# Designing a minibinder against PemK

A phenylalanine on one helix of the growth inhibitor PemK offers its ring to several side chains of a 72-residue minibinder at once. Around it lies a hydrophobic patch bordered by lysines and an arginine.

The target, PemK from Pseudomonadota: MPLPNPEPGLVISYSYLWRNQHENGNAEGRKNRPCVIILAVENKDGETKVTVAPITSSALKNADNGVEVPLEVKRHLGLDSGKSWIIITEVNQFVWPGYDIRPIKANNDKFDYGFIPSKLFRKVKASLFEVAKMRKLKIVPRD

The starting binder: MTEEEVEEVAKKHPHSSREDLLKAAQERDKNGDISLMFDDSEEEMDILVMMRKEDSPSGDYEAFVITVPKNQ

Predicted structure:
């Protein structure tokens, strides 16, 4: 099987669609980026619905909008050496595997970078809950 | 399905397993696309709900958190 099993904490290469792009009528993301699987649940049709949060290297306007990825985690996953953040104010949802998962640049047969550590995942999860309590978490459904 | 209906399902199942609660919510949800993410403490279970807004022509989604007492 060339595709991984979708599990919370797995980082996949994904054509993420930003909320503002979606609101402007765009149906496609502009580029592939690492995205963390936040949730994978089986729906009543037997399909697995996956929720992902994107990783960005762009500086945040507000530090509360993201969780910084420690450099050692980036090195372990094979990501670039610059600063990166997991954005926790928006997510994409899709039925696995969908149409927007992409191979990683390093290996055309591989679609994931591996898992983030449990400590980082718990921080991301806690941040998502806080944003959702404030009614500020945005969800972009994908085909 | 509405936020109030999700709260009703959660209140009816305060001691249910996470799987049973998810199944109950999925059975009630006419849109078939509700997702629940759970965060437990010793005394409470927080549930992050992601679902399609009822009666939304554009099919908008909403996210919110409900809290239920945890089974001892």
């Amino acid at each position: 099987m060339p595709l991984p099993n979708p599990e919370p904490g797995l980082v996949i290469s994904y054509s993420y669609l930003w909320r503002n792009q979606h609101e402007n009528g765009n149906a496609e993301g502009r580029k592939n980026r690492p995205c963390v699987i936040i949730l994978a649940v089986e729906n009543k049709d037997g399909e697995t619905k996956v929720t992902v949060a994107p990783i960005t290297s762009s500086a945040l306007k507000n530090a509360d909008n993201g969780v910084e990825v420690p450099l050692e985690v980036k090195r372990h996953l094979g990501l670039d050496s610059g600063k990166s953040w997991i954005i926790i104010t928006e997510v994409n949802q899709f039925v696995w595997p969908g149409y927007d998962i992409r191979p990683i640049k390093a290996n055309n047969d591989k679609f994931d970078y591996g898992f983030i550590p449990s400590k980082l995942f718990r921080k991301v999860k806690a941040s998502l809950f806080e944003v959702a309590k404030m009614r500020k978490l945005k969800i972009v459904p994908r085909d | 399905m509405t936020e109030e209906e999700v709260e009703e399902v959660a209140k009816k199942h305060p001691h249910s397993s996470r799987e049973d609660l998810l199944k109950a919510a999925q059975e009630r949800d006419k849109n078939g696309d509700i997702s629940l993410m759970f965060d437990d403490s010793e005394e409470e279970m927080d549930i992050l709900v992601m679902m399609r807004k009822e009666d939304s022509p554009s099919g908008d989604y909403e996210a919110f958190v409900i809290t239920v007492p945890k089974n001892q």

Structures and outcomes here are computed, not measured, so each change in binding is a model's judgment of the interface.

The phenylalanine is PemK's F129, and the binder covers it and its neighbors with three β-strands. Each mutant is built on, and compared with, the best design so far, called the template. Mutations always refer to the binder.

## The strands across the hydrophobic patch

The first mutant is K12→E + L36→A + M45→L + Y61→R. Y61, on the third strand, lies against PemK's I139 and P141; L36 only grazes target L39 and V41, and K12 and M45 make no lasting contact. The combination is predicted to be neutral and is set aside. R61 keeps the tyrosine's packing and adds a hydrogen bond to target Q93 and a salt bridge to D143. It also brings positive charge near PemK's K49, which may offset those additions.

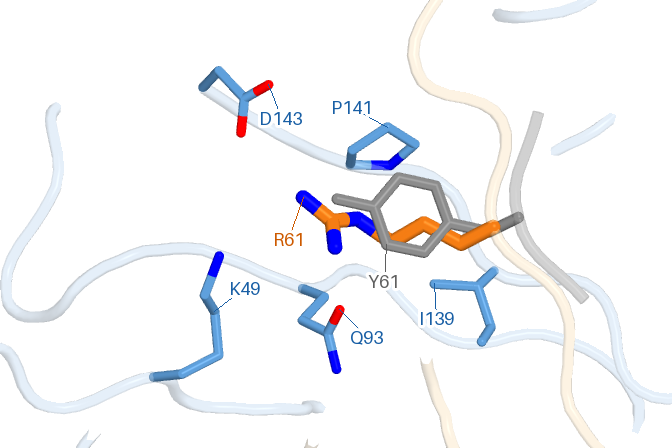
Y61→R, with the old side chain in gray, the new one in orange, and target K49, Q93, I139, P141 and D143 in blue. Here and below, any dashes link polar atoms that lie close in one sampled model; the text follows the consensus of the predictions, so the two can differ.

L36→M + L48→Y + F64→Y reaches the middle of the site. L48, on the second strand, nestles among PemK's L128, F129, A132 and L137, while F64 rests on target R135 and L36 is peripheral. This mutant ranks far worse, and the model cannot place it reliably. A hydroxyl buried among nonpolar side chains at position 48 is one plausible cause, though the other mutations may contribute.

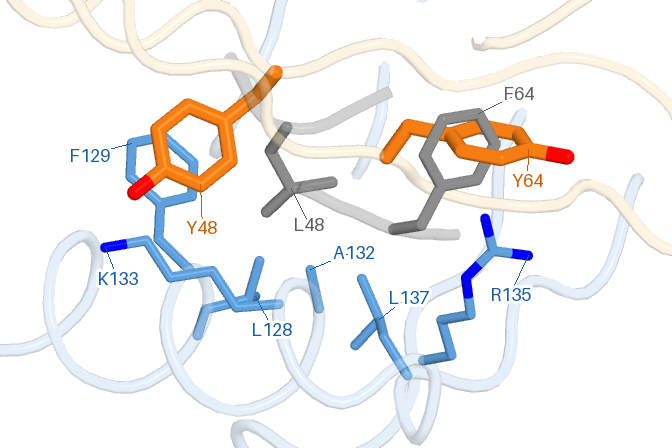
L48→Y and F64→Y beside target L128, F129, A132, R135 and L137.

In E7→K + D46→S + M50→L + Y61→R, the old D46 touches target F129 and pairs with K133. M50 meets target T51 and I139, Y61 meets I139 and P141, and E7 is off the interface. The result is a predicted gain, and this mutant becomes the template. S46 keeps F129 without the salt bridge, L50 and R61 both contact I139, and binder D33 trades a backbone hydrogen bond to target K49 for a salt bridge. A neutral serine may suit the edge of the F129 ring better than a carboxylate, but no single mutation can take the credit.

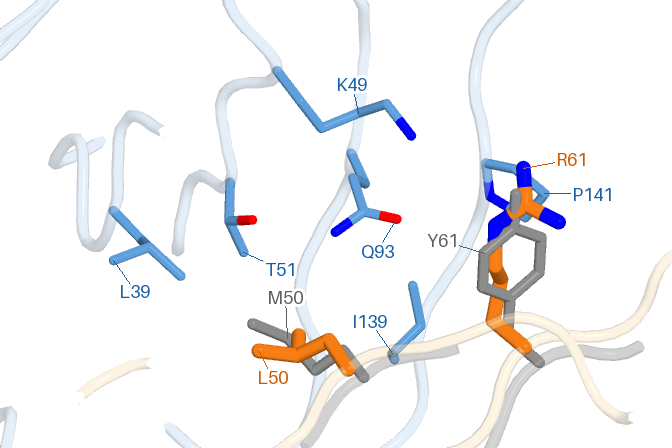
Y61→R and M50→L near target K49, T51, Q93, I139 and P141.

L50→V + E62→W + A63→I alters the binder's cover over PemK's I139. L50 packs there, E62 brushes it, and A63 fits against both I139 and L137. The set is predicted to be strongly deleterious, with no dependable binding geometry. Isoleucine may crowd a space suited to alanine, while the shorter valine may leave a gap.

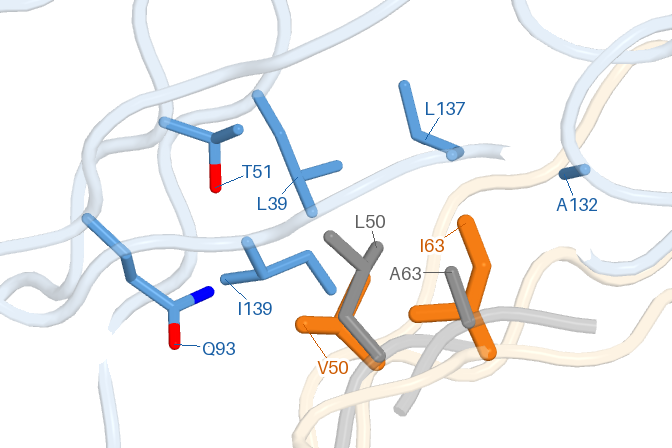
A63→I and L50→V with target T51, L137 and I139.

L50→M + D60→E + P69→D restores the original methionine in place of the leucine on target I139, and changes two residues without steady target contacts. It ranks level with the template, which stays. M50 reaches PemK's T51 again as well as I139, so either flexible, nonpolar side chain appears to serve.

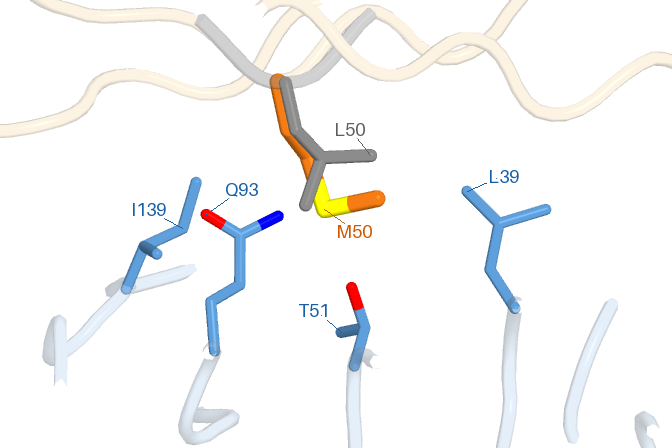
L50→M near target L39, T51, Q93 and I139.

## The patch and the adjoining loop

L36→T + L48→Q + L50→T makes three leucines polar: the peripheral L36, L48 in the pocket beside target F129, and L50 on target I139. A large predicted loss follows, and the binder's position becomes uncertain. Polar groups here would probably give up water without finding replacement hydrogen bonds.

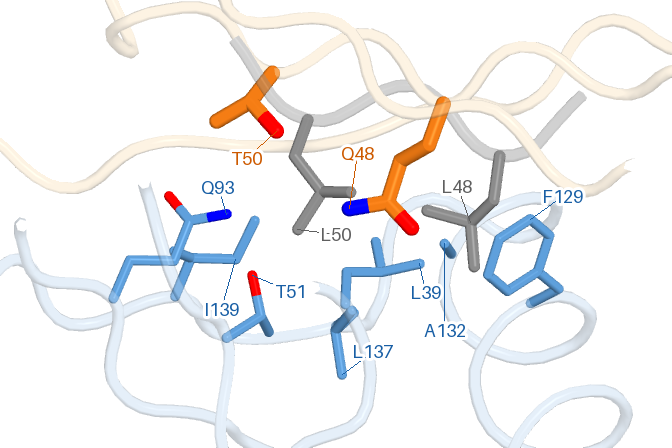
L48→Q and L50→T facing target T51, F129, A132, L137 and I139.

D33→A + I34→P + I47→P involves the loop before the first strand, where D33 pairs with PemK's K49 and I34 skims V41. I47, in the second strand, lightly touches target F129. The mutant is predicted to diminish binding sharply and yields no trustworthy complex. Proline lacks the backbone NH used in strand pairing, so damage to the binder's own sheet is a reasonable suspicion.

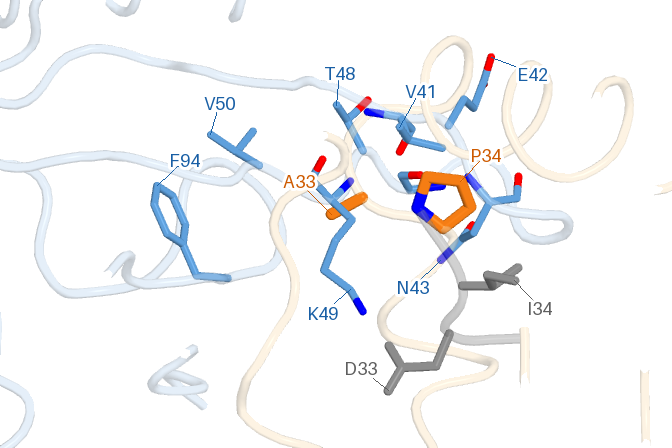
I34→P and D33→A, overlaid on the template's pose, near target V41, E42, N43 and K49.

E27→L + M37→L + L48→I + V65→I changes three residues around PemK's F129. M37 also spans target I38, L39 and K125, L48 fills the pocket, and V65 also meets target A132 and K133; E27 merely brushes target K44. The mutant ranks much worse, with no reliable placement. The three packing residues stay hydrophobic, so shape may be at issue: branched leucine, for instance, cannot copy methionine's reach.

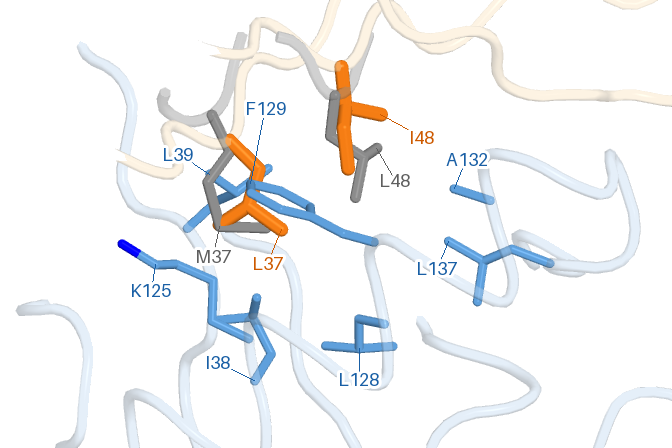
M37→L and L48→I among target I38, L39, K125, L128, F129 and L137.

D33→A + I47→M + L48→D replaces the partner of target K49, a marginal contact with F129, and the pocket leucine. The predicted loss is severe, and the model settles on no convincing arrangement. Burying a carboxylate among PemK's L128, F129 and L137 is the likeliest cost.

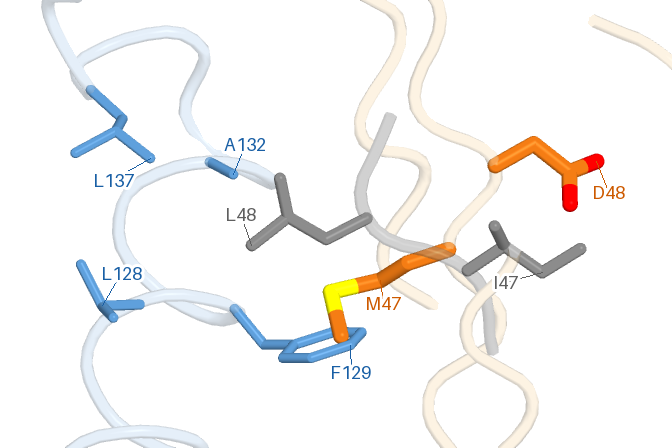
L48→D and I47→M, overlaid on the template's pose, with target L128, F129, A132 and L137.

In F38→I + L48→N + A63→E, the old F38 hydrogen-bonds through its backbone to target K125, while L48 and A63 share target L137. These mutations are predicted to be highly deleterious, leaving the complex ill defined. An amide and a carboxylate would both face nonpolar surface, a probable mismatch.

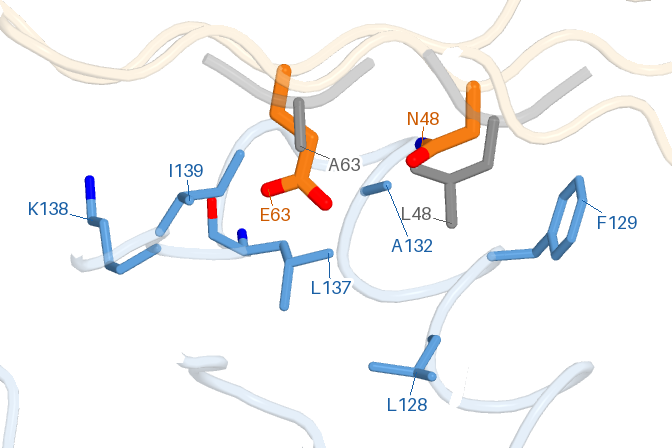
L48→N and A63→E, overlaid on the template's pose, with target L128, F129, L137 and I139.

I47→L + L48→F + V65→I again changes the surroundings of target F129, which I47 grazes and L48 and V65 pack against. It is predicted to be neutral, so the template is unchanged. F48 retains all the leucine's partners and reaches PemK's L39, while I65 keeps the valine's contacts. The pocket seems to have room for a ring, and V65→I alone is unlikely to explain the loss in the M37→L mutant.

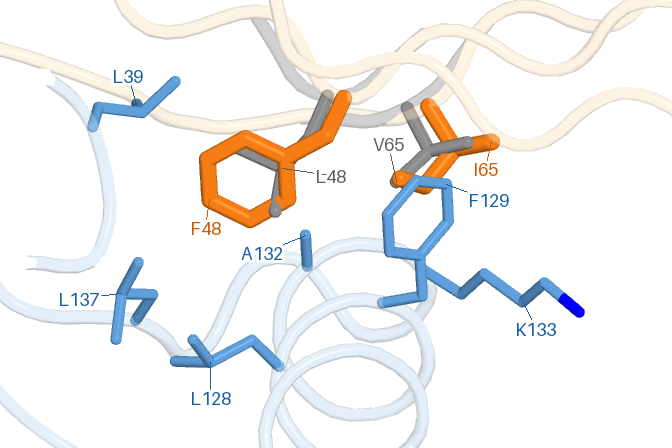
L48→F and V65→I against target L39, L128, F129, A132, K133 and L137.

E3→Y + L36→I + L48→Y + F64→Y changes both binder residues that engage PemK's R135, the salt-bridging E3 and the packing F64, along with the pocket leucine and peripheral L36. It ranks far below the template and cannot be positioned with confidence. Since phenylalanine fits at 48, tyrosine's hydroxyl is suspect. Both Y48 mutants also carry F64→Y, however, so the cause remains open.

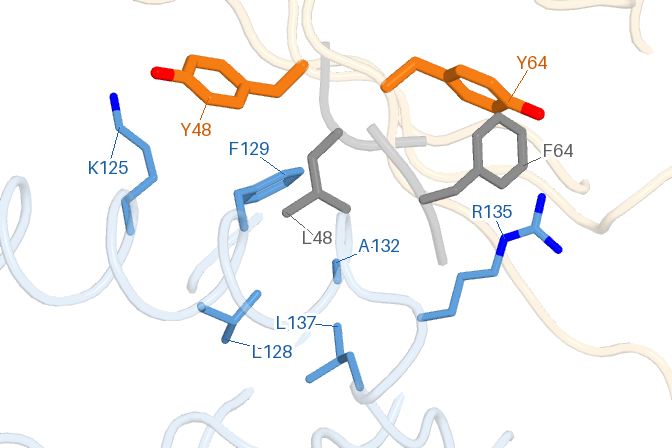
L48→Y and F64→Y with target K125, L128, F129, A132, R135 and L137.

## The rim and its links to the sheet

Q26→H + R61→W + V65→A spans the interface. Q26, on the second helix, hydrogen-bonds to the backbone of target E42 and leans on K44; R61 lies on target I139, and V65 on F129, A132 and K133. The mutant is predicted to diminish binding greatly. W61 packs on PemK's Q93, I139 and P141, but A65 no longer reaches F129, and H26 exchanges the E42 bond for a backbone-mediated one with K44. Binder L22 also leaves target V41, and D33 loses its salt bridge. These scattered losses probably outweigh the tryptophan's extra packing.

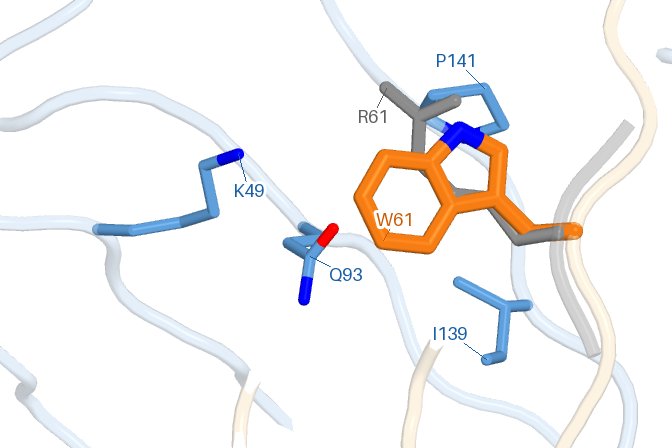
R61→W beside target K49, Q93, I139 and P141.

P14→V + E27→K + G59→N changes two loop residues without steady target contacts, plus the helical E27 that brushes PemK's K44. It ranks better and becomes the new template. None of the new side chains holds a contact with PemK, so contacts do not explain the gain. An effect on the binder's own conformation is possible.

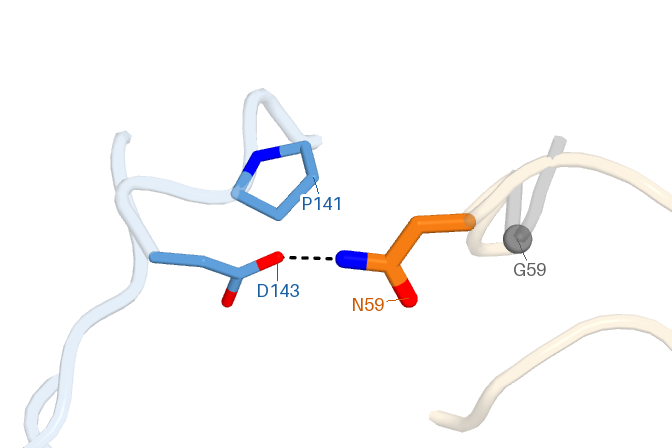
G59→N with target P141 and D143.

D29→E + D33→P + F38→T + L48→I affects a slight contact with target K44, the salt bridge to K49, the backbone bond to K125 and the pocket leucine. No appreciable change in binding is predicted, and the template stands. E29 still grazes K44, P33 packs on K49, and T38 preserves the backbone bond. I48 loses PemK's L137 but keeps the rest of the pocket, and binder R61 pairs with target D143. The D33 salt bridge thus looks dispensable, and the tolerance of I48 shifts suspicion for the earlier loss toward M37→L or E27→L.

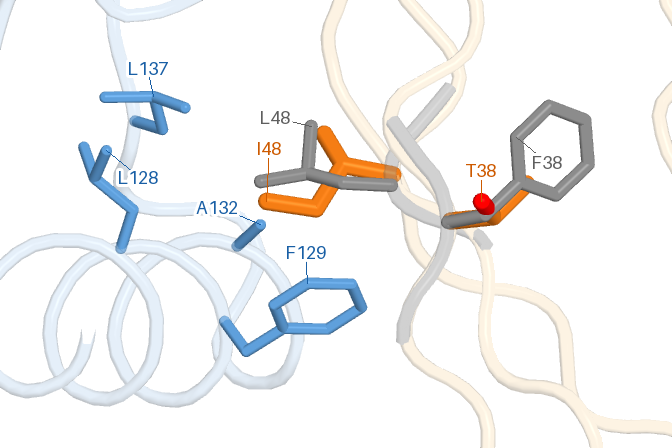
L48→I and F38→T near target L128, F129, A132 and L137.

D39→S + S46→K + L50→K replaces two residues on target F129, of which D39 also touches K125, and the leucine on I139. The outcome is a large predicted loss with no credible docking. Lysine at 50 would put charge against nonpolar surface, and lysine at 46 may be repelled by PemK's K133.

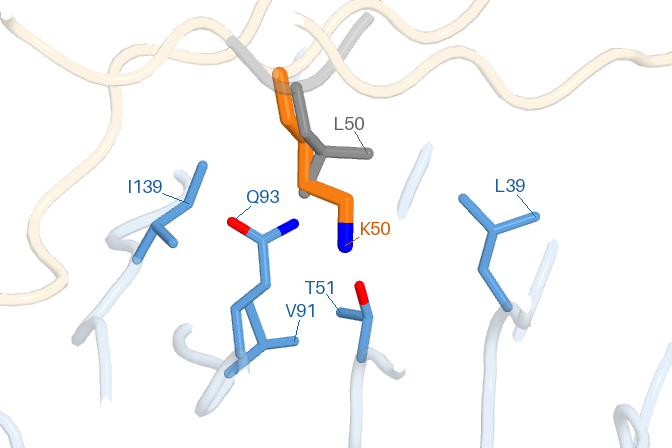
L50→K, overlaid on the template's pose, near target L39, T51, V91, Q93 and I139.

In I34→V + L36→A + M45→L, I34 and L36 only skim target V41, L36 also skims L39, and M45 has no steady partner on PemK. The mutant is predicted to be neutral and is not kept. V34 and A36 still make faint contacts, while binder Q26 gains target N43, G32 gains a backbone bond to target K44, and D39 loses target K125. Side-chain bulk at this edge appears to matter little.

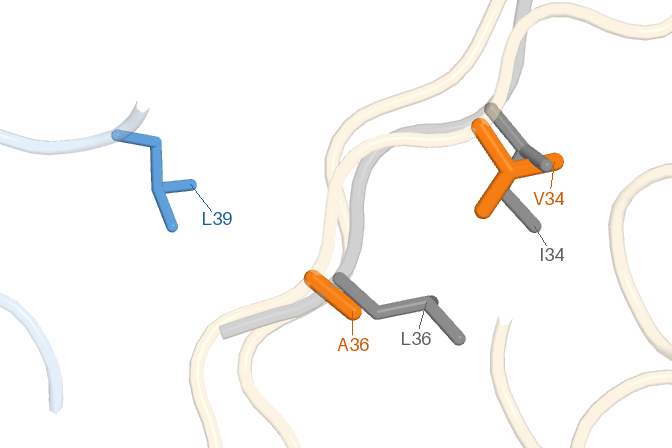
L36→A and I34→V with target L39.

## What PemK asks of a binder

The best design carries E7→K + P14→V + E27→K + D46→S + M50→L + G59→N + Y61→R. It ranks far better than the starting binder, and its interface is predicted with confidence.

Its sequence: MTEEEVKEVAKKHVHSSREDLLKAAQKRDKNGDISLMFDDSEEEMSILVLMRKEDSPSNDREAFVITVPKNQ

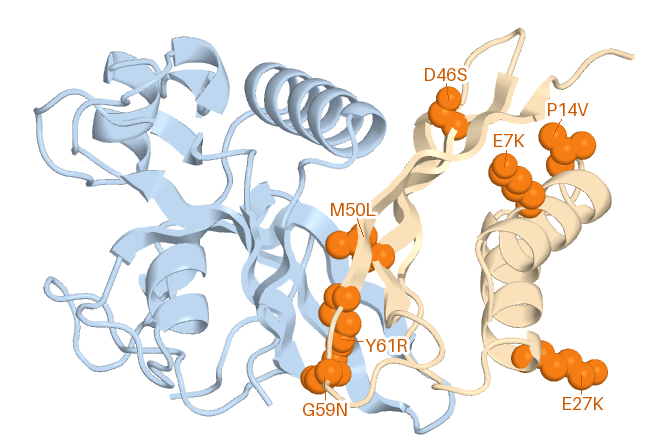
The final complex, with PemK in pale blue, the binder in pale orange and the side chains that differ from the start as orange spheres.

The predictions favor continuous nonpolar cover over PemK's L128, F129, A132, L137 and I139. Binder position 48 is central and accepts leucine, isoleucine or phenylalanine. Position 50 takes leucine or methionine, and position 65 takes valine or isoleucine, both long enough to reach F129. M37, the small A63 and F64 are best retained, although each was changed only alongside other residues.

At the rim, the favored design keeps binder E3 paired with target R135, Q26 bonded to the backbone of target E42, and the backbone of residue 38 bonded to target K125. Serine suits position 46, and arginine at 61 combines packing on target I139 and P141 with a hydrogen bond to Q93. Positions 33, 34, 36 and 38 allow some variety.

The predictions disfavor polar or charged side chains at 48, 50 and 63, proline within the second strand, and shortening the residues that cover the patch. Because the mutations came in groups, these preferences are inferences, best supported at position 48.